# Substitutions in a minibinder against a GNAT family acetyltransferase

The target was an acetyltransferase (GNAT) family protein from Actinomycetes.

Target sequence: MVAMERVDWTDPDLQRLVSDQETEVDSRYDDQDHDNHLDAETVTVAVLARDDDGTAVACGVLRDPAPAFDAGTGELNRMFVHPDHRRRGIGKEILRALEAAAQERKLGQLVLETGIQQPEAIGLYTSEGYRIIDNYPPYEDELDSRCFAKAIGAEG

Starting minibinder: QDLSFLEIYVVEVDFDLSDEEIEEQMLEFLKERGLGDSIENFSFIESSPNTRIYVLETPDYTIIFIGSKDNYLEIFIFEKEQ

In silico complex, binder last:
């Protein structure tokens, strides 16, 4: 059982998990110029999952993707579950927490970028009702990127 | 429903073929590998002009096919949690 919490972007446990995610993503691509930076000023919600002993084991953020989308769209980013804690449904719990935060903010859809080197993400988002969409900026020229969207809040 | 990633295949496909012809080729590919038994659902999900996605459910697996303009189909095999 994990506990979900919203934290500031500067939370040291969040930043450690974000760094781990960035390292894992970089290691799954060759050493070409893959753009993997995140503008922290766009982050609107950050979530941690903690195991029973208080260890932070997973994270995710909701950010403002402007100007790639009009108002009403949020972007999921920095979705990461520590390798030792995978296959426990934690990624789905993080996703559901960010979807709830998006609903509170009255967003109408969520978007995200992932890639063919991240099959766990493709499986998670597809199983949770996300549909593939054309790659949006800045991913338009990223051959290995796959972008997804889900309509939220339309009926509730 | 948690999915556990097992493996990926990359297969060359002629996207000038109809969706039905591509589906038949993918089912044959899966049967050759013991993955095509007991098909429950096969659904084409409409996507962008440049990208297709198909989802196939069996009792034990979810199989996601993603196609791009490069005439390759990426096939992701996930085991369903019991």
């Amino acid at each position: 059982m994990v506990a979900m919490e919203r934290v500031d972007w500067t939370d040291p446990d969040l930043q450690r998990l974000v760094s781990d995610q960035e390292t894992e993503v970089d290691s799954r691509y060759d050493d070409q110029d893959h753009d993997n930076h995140l503008d922290a000023e766009t982050v609107t919600v950050a979530v941690l999952a903690r195991d029973d002993d208080g260890t932070a084991v997973a994270c995710g953020v909701l950010r403002d993707p402007a100007p790639a989308f009009d108002a009403g769209t949020g972007e999921l980013n920095r979705m990461f579950v520590h390798p030792d804690h995978r296959r426990r449904g934690i990624g789905k719990e993080i996703l559901r927490a960010l979807e709830a935060a998006a609903q509170e903010r009255k967003l109408g859809q969520l978007v995200l970028e992932t890639g063919i080197q991240q099959p766990e993400a493709i499986g998670l988002y597809t199983s949770e009702g996300y549909r593939i969409i054309d790659n949006y900026p800045p991913y338009e020229d990223e051959l290995d990127s796959r972008c997804f969207a889900k309509a939220i809040g339309a009926e509730g | 429903q948690d999915l556990s990633f097992l493996e990926i295949y990359v297969v060359e496909v002629d996207f000038d073929l109809s969706d039905e012809e591509i589906e038949e080729q993918m089912l044959e590919f899966l049967k050759e590998r013991g993955l095509g038994d007991s098909i429950e659902n096969f659904s084409f999900i409409e996507s962008s002009p440049n990208t297709r996605i198909y989802v196939l459910e069996t009792p034990d697996y979810t199989i996601i096919f993603i196609g791009s303009k490069d005439n390759y189909l990426e096939i992701f095999i996930f085991e369903k949690e019991q």

All structures, and the effects of every sequence change, were predicted by computer rather than measured.

## Round 1: p.Ile45Phe

Ile45, on the binder's second strand, only grazed target Arg131. With phenylalanine there, the modelled interaction became much stronger, and the variant became the parent. Phe45 packed against target Arg131 and Ile132, while binder Ser47 gained contact with target Ile133, and binder Thr51 with target Asp134. The larger ring probably reached nonpolar surface that isoleucine could not, including the hydrocarbon portion of the arginine.

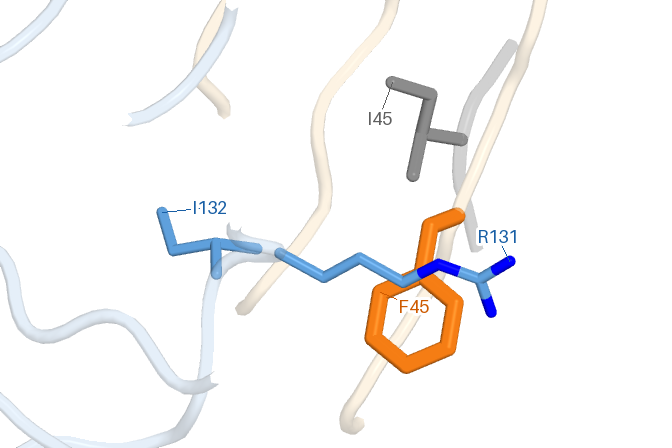
The p.Ile45Phe site beside target Arg131 and Ile132, with the old side chain gray, the new one orange and target residues blue. Throughout, dashed lines are the polar contacts of just the one model drawn; a bond that most other predictions lack is treated as absent in the text.

## Round 2: p.Ile64Val

In the binder's fourth strand, Ile64 rested against Ile122 and Thr126 of a target helix. Shortening it to valine greatly weakened the modelled interaction, and the parent was kept. The variant had no reliably predicted pose. Valine is just one carbon smaller, so close packing against this helix appeared to matter.

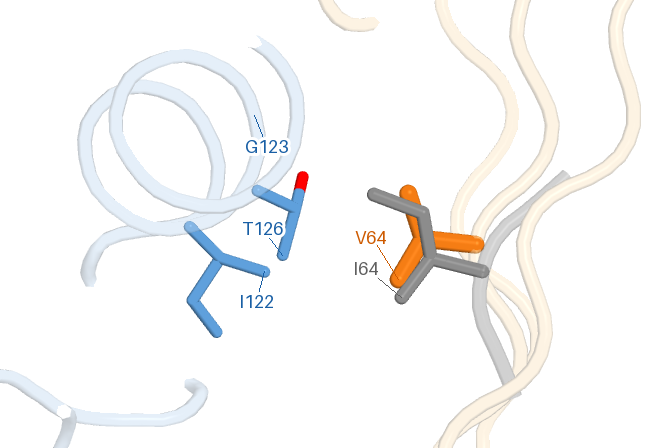
The p.Ile64Val site with target Ile122, Gly123 and Thr126.

## Round 3: p.Gln1Asp/p.Val13Leu

Binder Gln1 brushed target Lys92, whereas Val13, also in a loop, had no consistent target contact. The modelled interaction was far weaker, and the pair was discarded. Asp1 lay near target Glu128, and Leu13 still made no lasting contact. Binder Ser47 and Thr51 lost their packing on target Ile133, and Thr51 its hydrogen bond to target Asp134. Repulsion between Asp1 and Glu128 was a plausible cause, although neither substitution was tested alone.

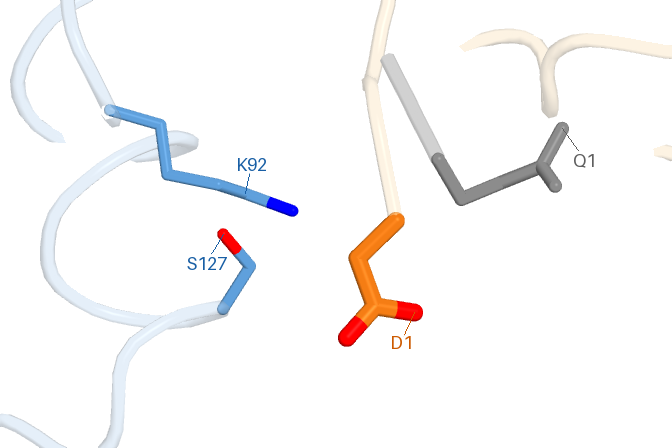
The p.Gln1Asp site with target Lys92 and Ser127.

## Round 4: p.Asp2Trp/p.Phe5Ser

Binder Asp2 skimmed the target from Arg87 to Gly89, and Phe5, in the first strand, lay on target Pro119. This pair made the modelled interaction much weaker and was dropped. No dependable pose emerged. Aromatic rings pack well on proline, so losing Phe5 may have been costly, as may replacing an acid near arginines with a bulky tryptophan.

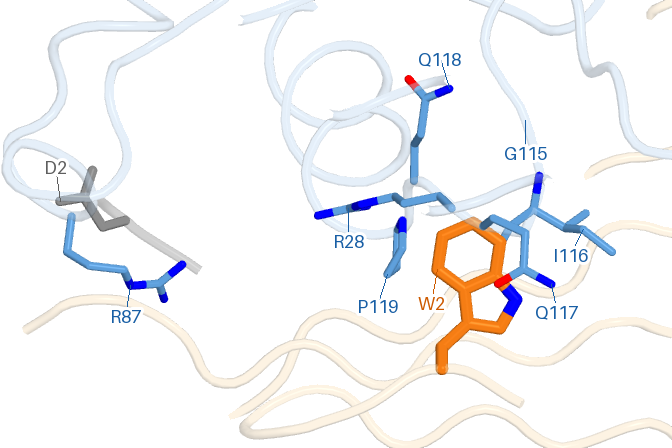
The p.Asp2Trp site, with the variant laid onto the parent's pose, and target residues including Arg87, Ile116 and Pro119.

## Round 5: p.Ser47Ile/p.Ser48Arg

On the binder's second strand, Ser47 packed against target Ile133 and Ser48 hydrogen-bonded to target Asp134. The modelled interaction weakened sharply, leaving the parent in place. Ile47 touched target Arg131, Ile132 and Ile133, and Arg48 formed a salt bridge with Asp134. However, binder Thr51 lost its contacts with Ile133 and Asp134. The larger side chains may have made their own contacts at the expense of the neighbouring strand's fit.

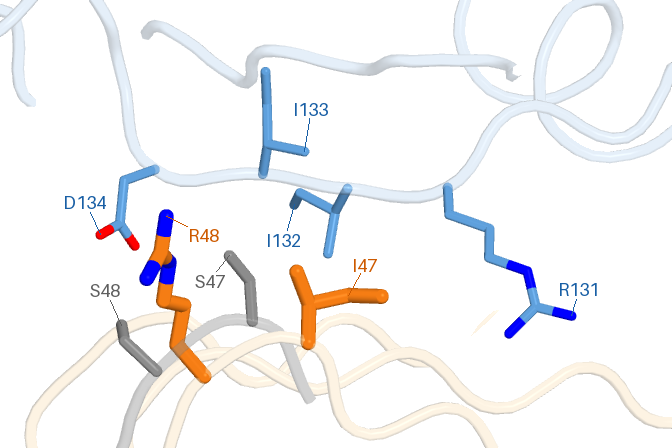
The p.Ser47Ile/p.Ser48Arg sites with target Arg131 through Asp134.

## Round 6: p.Phe45Trp/p.Thr51Tyr

Binder Phe45 lay on target Arg131 and Ile132. Thr51, in the third strand, packed along target Ile132 to Asp134 and hydrogen-bonded to Asp134. The modelled interaction was about as strong as before, so the parent stayed.

Trp45 touched target Thr126 instead, and Tyr51 contacted target Ile132, Asp134 and Arg146. Binder Ser48 replaced Ser47 against Ile133, while binder Pro49 and the Asn50 backbone engaged Asp134. Gains and losses apparently balanced.

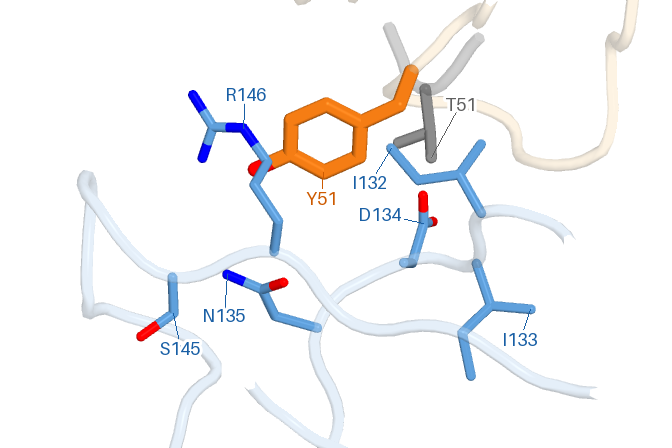
The p.Thr51Tyr site with target residues including Ile132, Asp134 and Arg146.

## Round 7: p.Ile53Gln/p.Phe78Tyr

Ile53, in the binder's third strand, packed on target Ile132, and Phe78, in the fifth, covered target Pro119 and Gly123. Together the substitutions greatly strengthened the modelled interaction, and this variant became the parent.

Gln53 packed against target Arg131 and Ile132 and hydrogen-bonded to target Thr126 and the Ile132 backbone. Tyr78 kept the ring's contacts and added hydrogen bonds to the backbone of Pro119 and Gly123. Each supplied a polar tip without giving up packing, which probably explained the gain, though their shares could not be separated.

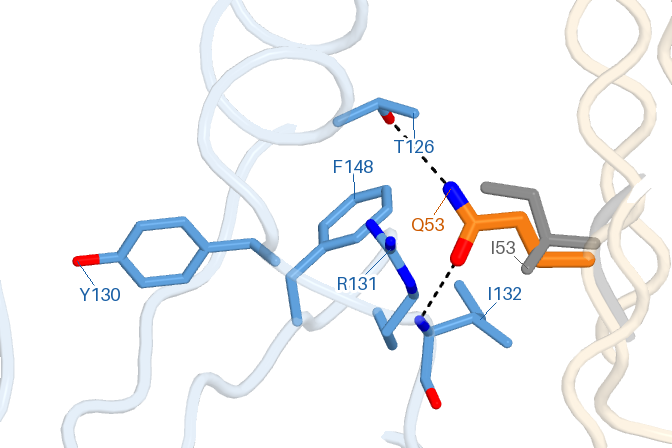
The p.Ile53Gln site with target residues including Thr126, Arg131 and Ile132.

## Round 8: p.Pro49Glu/p.Phe76Trp

Pro49, in a binder loop, had no stable target contact, while Phe76, in the fifth strand, sat against target Ile116, Pro119 and Ile122. A much weaker modelled interaction resulted, and the pair was set aside.

Trp76 kept the same partners, and Glu49 found none. Despite some new contacts elsewhere, binder Ser47 and Thr51 lost hydrogen bonds to target Asp134, and binder Gln53 lost its bond to target Thr126. Removing the rigid proline may have unsettled the adjoining strands.

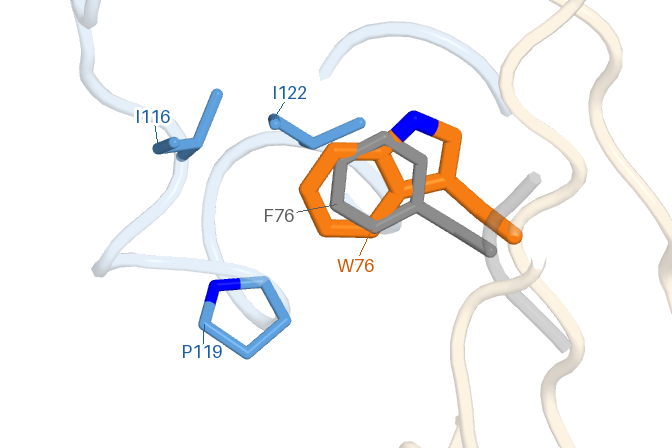
The p.Phe76Trp site with target Ile116, Pro119 and Ile122.

## Round 9: p.Glu74Asp/p.Phe76Trp

Binder Glu74 formed a salt bridge with target Arg146, near Phe76 on its patch of target Ile116, Pro119 and Ile122. The modelled interaction grew weaker, and the parent was retained. Asp74 kept the salt bridge, while Trp76 kept the packing and added a hydrogen bond to the Ile116 backbone. These contacts did not explain the decline.

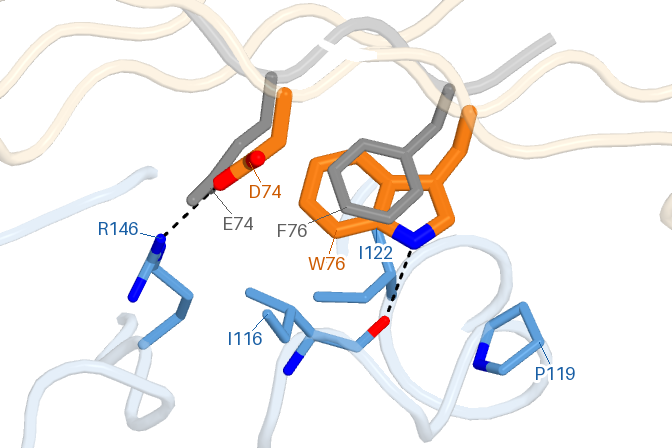
The p.Glu74Asp/p.Phe76Trp sites with target Ile116, Pro119, Ile122 and Arg146.

## Round 10: p.Ser43Glu/p.Phe76Trp

Ser43, on the binder's second strand, had no regular target partner, and Phe76 packed on target Ile116, Pro119 and Ile122. Little changed in the strength of the modelled interaction, and the parent stood. Glu43 made a salt bridge with target Arg131 and Trp76 held the same patch, but binder Ile66 lost contact with Ile122. Tryptophan was thus either tolerated or offset by the new salt bridge.

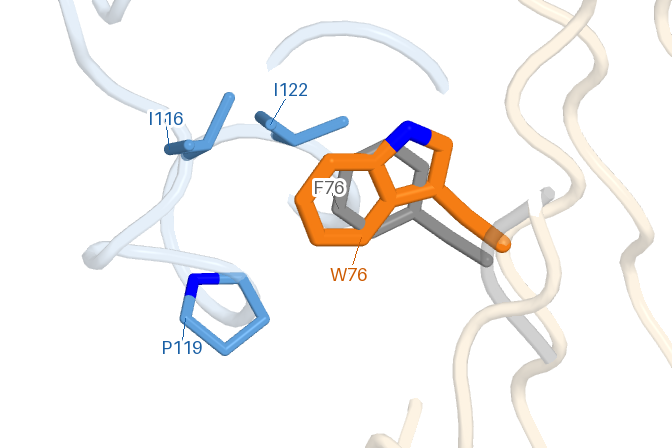
The p.Phe76Trp site against target Ile116, Pro119 and Ile122.

## Round 11: p.Leu30Ala/p.Thr51Ala

Leu30, in the binder's helix, made no sustained target contact. Binder Thr51 packed on target Ile132 to Asp134 and hydrogen-bonded to Asp134. The alanines left the modelled interaction essentially unchanged and were not adopted. Ala30 remained without a partner, and Ala51 preserved the packing without the hydrogen bond, suggesting that this bond was dispensable.

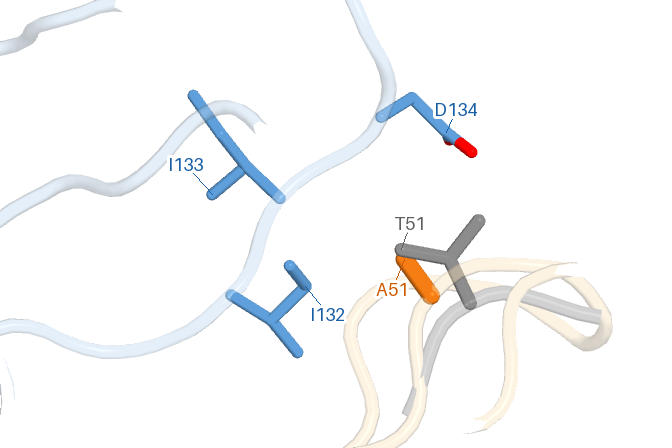
The p.Thr51Ala site with target Ile132, Ile133 and Asp134.

## Round 12: p.Asp2Glu/p.Phe5Glu

In this parent, binder Asp2 formed a salt bridge with target Lys92, and Phe5 packed on target Pro119. The glutamates weakened the modelled interaction and were not kept.

Glu2 instead contacted target Arg87 and the Arg88 backbone, while Glu5 had no steady partner. Binder Leu6 and Ile8 took over at Pro119, but binder Leu3, Phe76 and Glu81 lost contact with target Gly123, Ile116 and Arg87, respectively. The first strand seemed to have shifted, perhaps because a carboxylate could not replace a ring against proline.

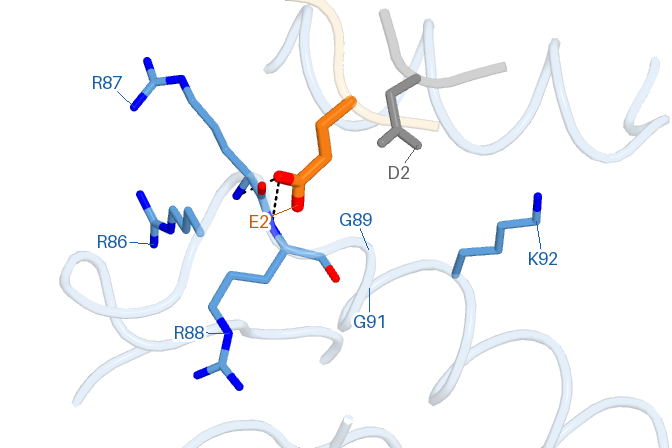
The p.Asp2Glu site with target residues including Arg87, Arg88 and Lys92.

## Round 13: p.Leu3Phe/p.Gln53Ile

Binder Leu3 lay against target Gly123. Binder Gln53 packed on target Arg131 and Ile132 and hydrogen-bonded to target Thr126 and the Ile132 backbone. The modelled interaction became far weaker, so the parent remained. The variant could not be placed with confidence. Isoleucine cannot make those hydrogen bonds, but earlier parents had accommodated it, so crowding by Phe3 may also have contributed.

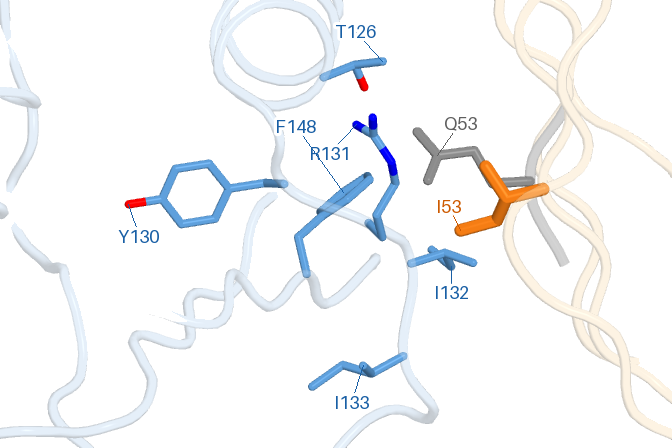
The p.Gln53Ile site, with the variant laid onto the parent's pose, and target residues including Thr126, Arg131 and Ile132.

## Round 14: p.Arg52Val/p.Gln53Ser

Binder Arg52 had only glancing contact with target Ile132, while Gln53 bridged target Thr126 and the Ile132 backbone. A large drop in modelled strength followed, and the variant was discarded. Val52 still only grazed Ile132. Ser53 packed on it without the hydrogen bonds, and binder Ser68 lost contact with target Arg146. Serine was probably too short to span the site, though an effect of Val52 could not be excluded.

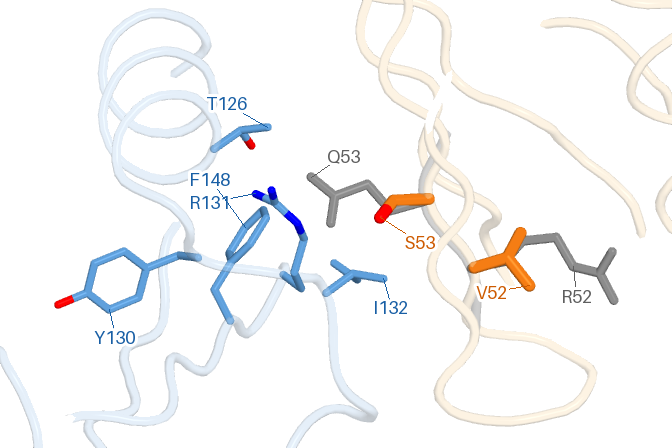
The p.Arg52Val/p.Gln53Ser sites with target residues including Thr126, Arg131 and Ile132.

## Round 15: p.Asp70Glu

Asp70 sat in a binder loop with no persistent target contact. Glutamate made no appreciable difference to the modelled interaction, and the parent was kept. Glu70 likewise had no partner, and a slightly longer acid away from the interface presumably had little to affect.

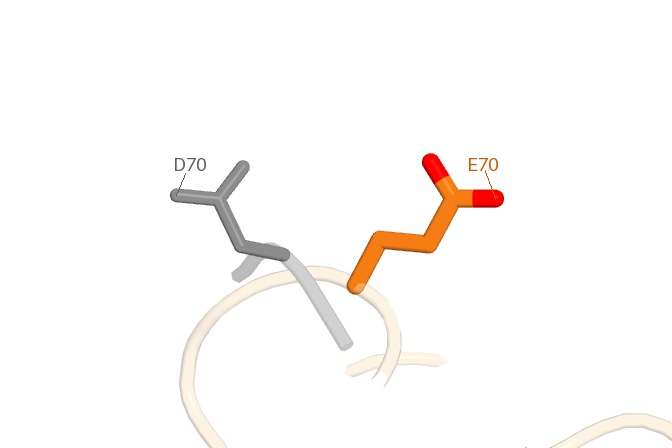
The p.Asp70Glu site, with no target residue close enough to be drawn.

## Round 16: p.Ile22Val/p.Ser48Ala

Ile22, in the binder's helix, had no consistent target contact, whereas binder Ser48 hydrogen-bonded to target Asp134. The modelled interaction was weaker, and the pair was dropped. Val22 made no new contact, and Ala48 scarcely reached Asp134. Loss of the serine hydroxyl was the likelier cause, although Val22 could have altered the binder's own packing.

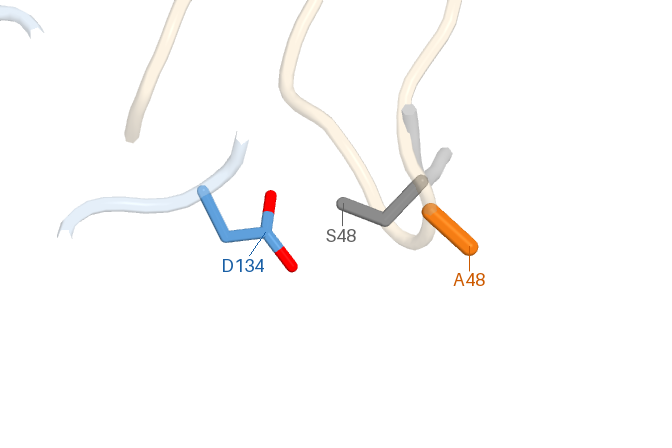
The p.Ser48Ala site with target Asp134.

## Round 17: p.Leu3Thr/p.Ile64His

Binder Leu3 and Ile64 both packed on the same target helix, the former at Gly123 and the latter at Ile122 and Thr126. Replacing them left the modelled interaction much weaker, and the parent was retained.

Thr3 lost steady contact. His64 hydrogen-bonded to target Thr126 and Ser127 but no longer touched Ile122. Binder Gln53 gained a bond to the target Tyr130 backbone, while binder Ser47 and Ser48 lost theirs to target Asp134. The new polar contacts apparently could not replace the hydrophobic packing.

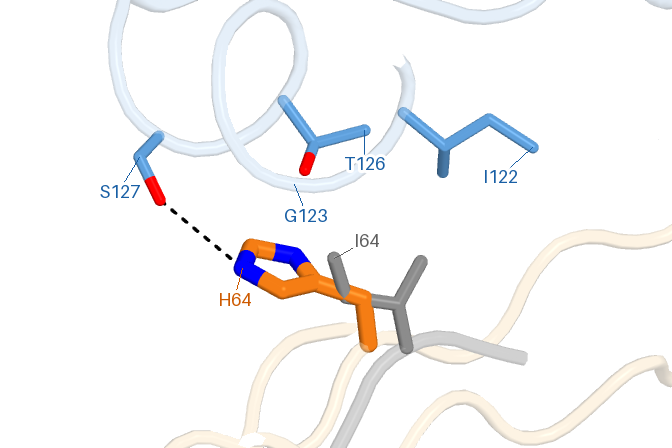
The p.Ile64His site with target Ile122, Gly123, Thr126 and Ser127.

## Round 18: p.Val55Pro/p.Glu74Asp

Val55, in the binder's third strand, packed on target Thr126, and binder Glu74 paired with target Arg146. The modelled interaction weakened greatly, and the parent stayed.

Asp74 preserved the salt bridge, but Pro55 lost steady contact. Some contacts appeared elsewhere, while binder Ser47 and Thr51 lost hydrogen bonds to target Asp134. Proline lacks a backbone amide hydrogen and may have distorted the sheet, although Asp74 had also featured in the weaker variant of round 9.

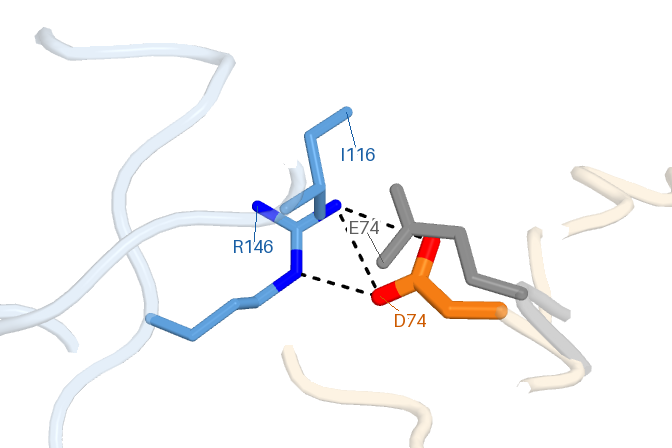
The p.Glu74Asp site with target Ile116 and Arg146.

## What the predictions favored against this target

The best design came from round 7 and carried p.Ile45Phe/p.Ile53Gln/p.Phe78Tyr. Its modelled interaction was much stronger than that of the starting design, and its interface was confidently predicted.

Final minibinder: QDLSFLEIYVVEVDFDLSDEEIEEQMLEFLKERGLGDSIENFSFFESSPNTRQYVLETPDYTIIFIGSKDNYLEIFIYEKEQ

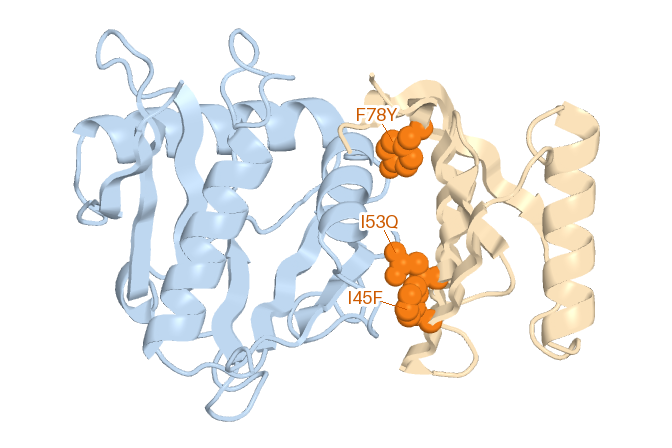
The final complex, with the target pale blue, the binder pale orange and side chains that differ from the start as orange spheres.

The predictions favored close nonpolar packing along the target helix from Pro119 to Thr126, supplied by binder Leu3, Phe5, Val55, Ile64, Ile66 and Phe76. The clearest single-substitution evidence supported a full-sized isoleucine at binder position 64 and an aromatic ring at 45, against target Arg131.

Polar groups were favored where they added hydrogen bonds while preserving packing, as in the pairing of binder Gln53, between target Thr126 and Ile132, with Tyr78, over target Pro119 and Gly123. Small serines at binder positions 47 and 48 appeared to suit target Ile133 and Asp134, while position 51 seemed more permissive. Binder Asp2, Glu74 and Glu81 complemented target Lys92, Arg146 and Arg87, respectively.

With the caveat that most substitutions came in pairs, the predictions argued against small or polar replacements at binder positions 3, 5 and 64, bulk at 47 and 48, loss of Gln53, proline at 55, aspartate at 74 and an acid near target Glu128. Extra hydrogen bonds or salt bridges brought no predicted benefit when existing packing was lost.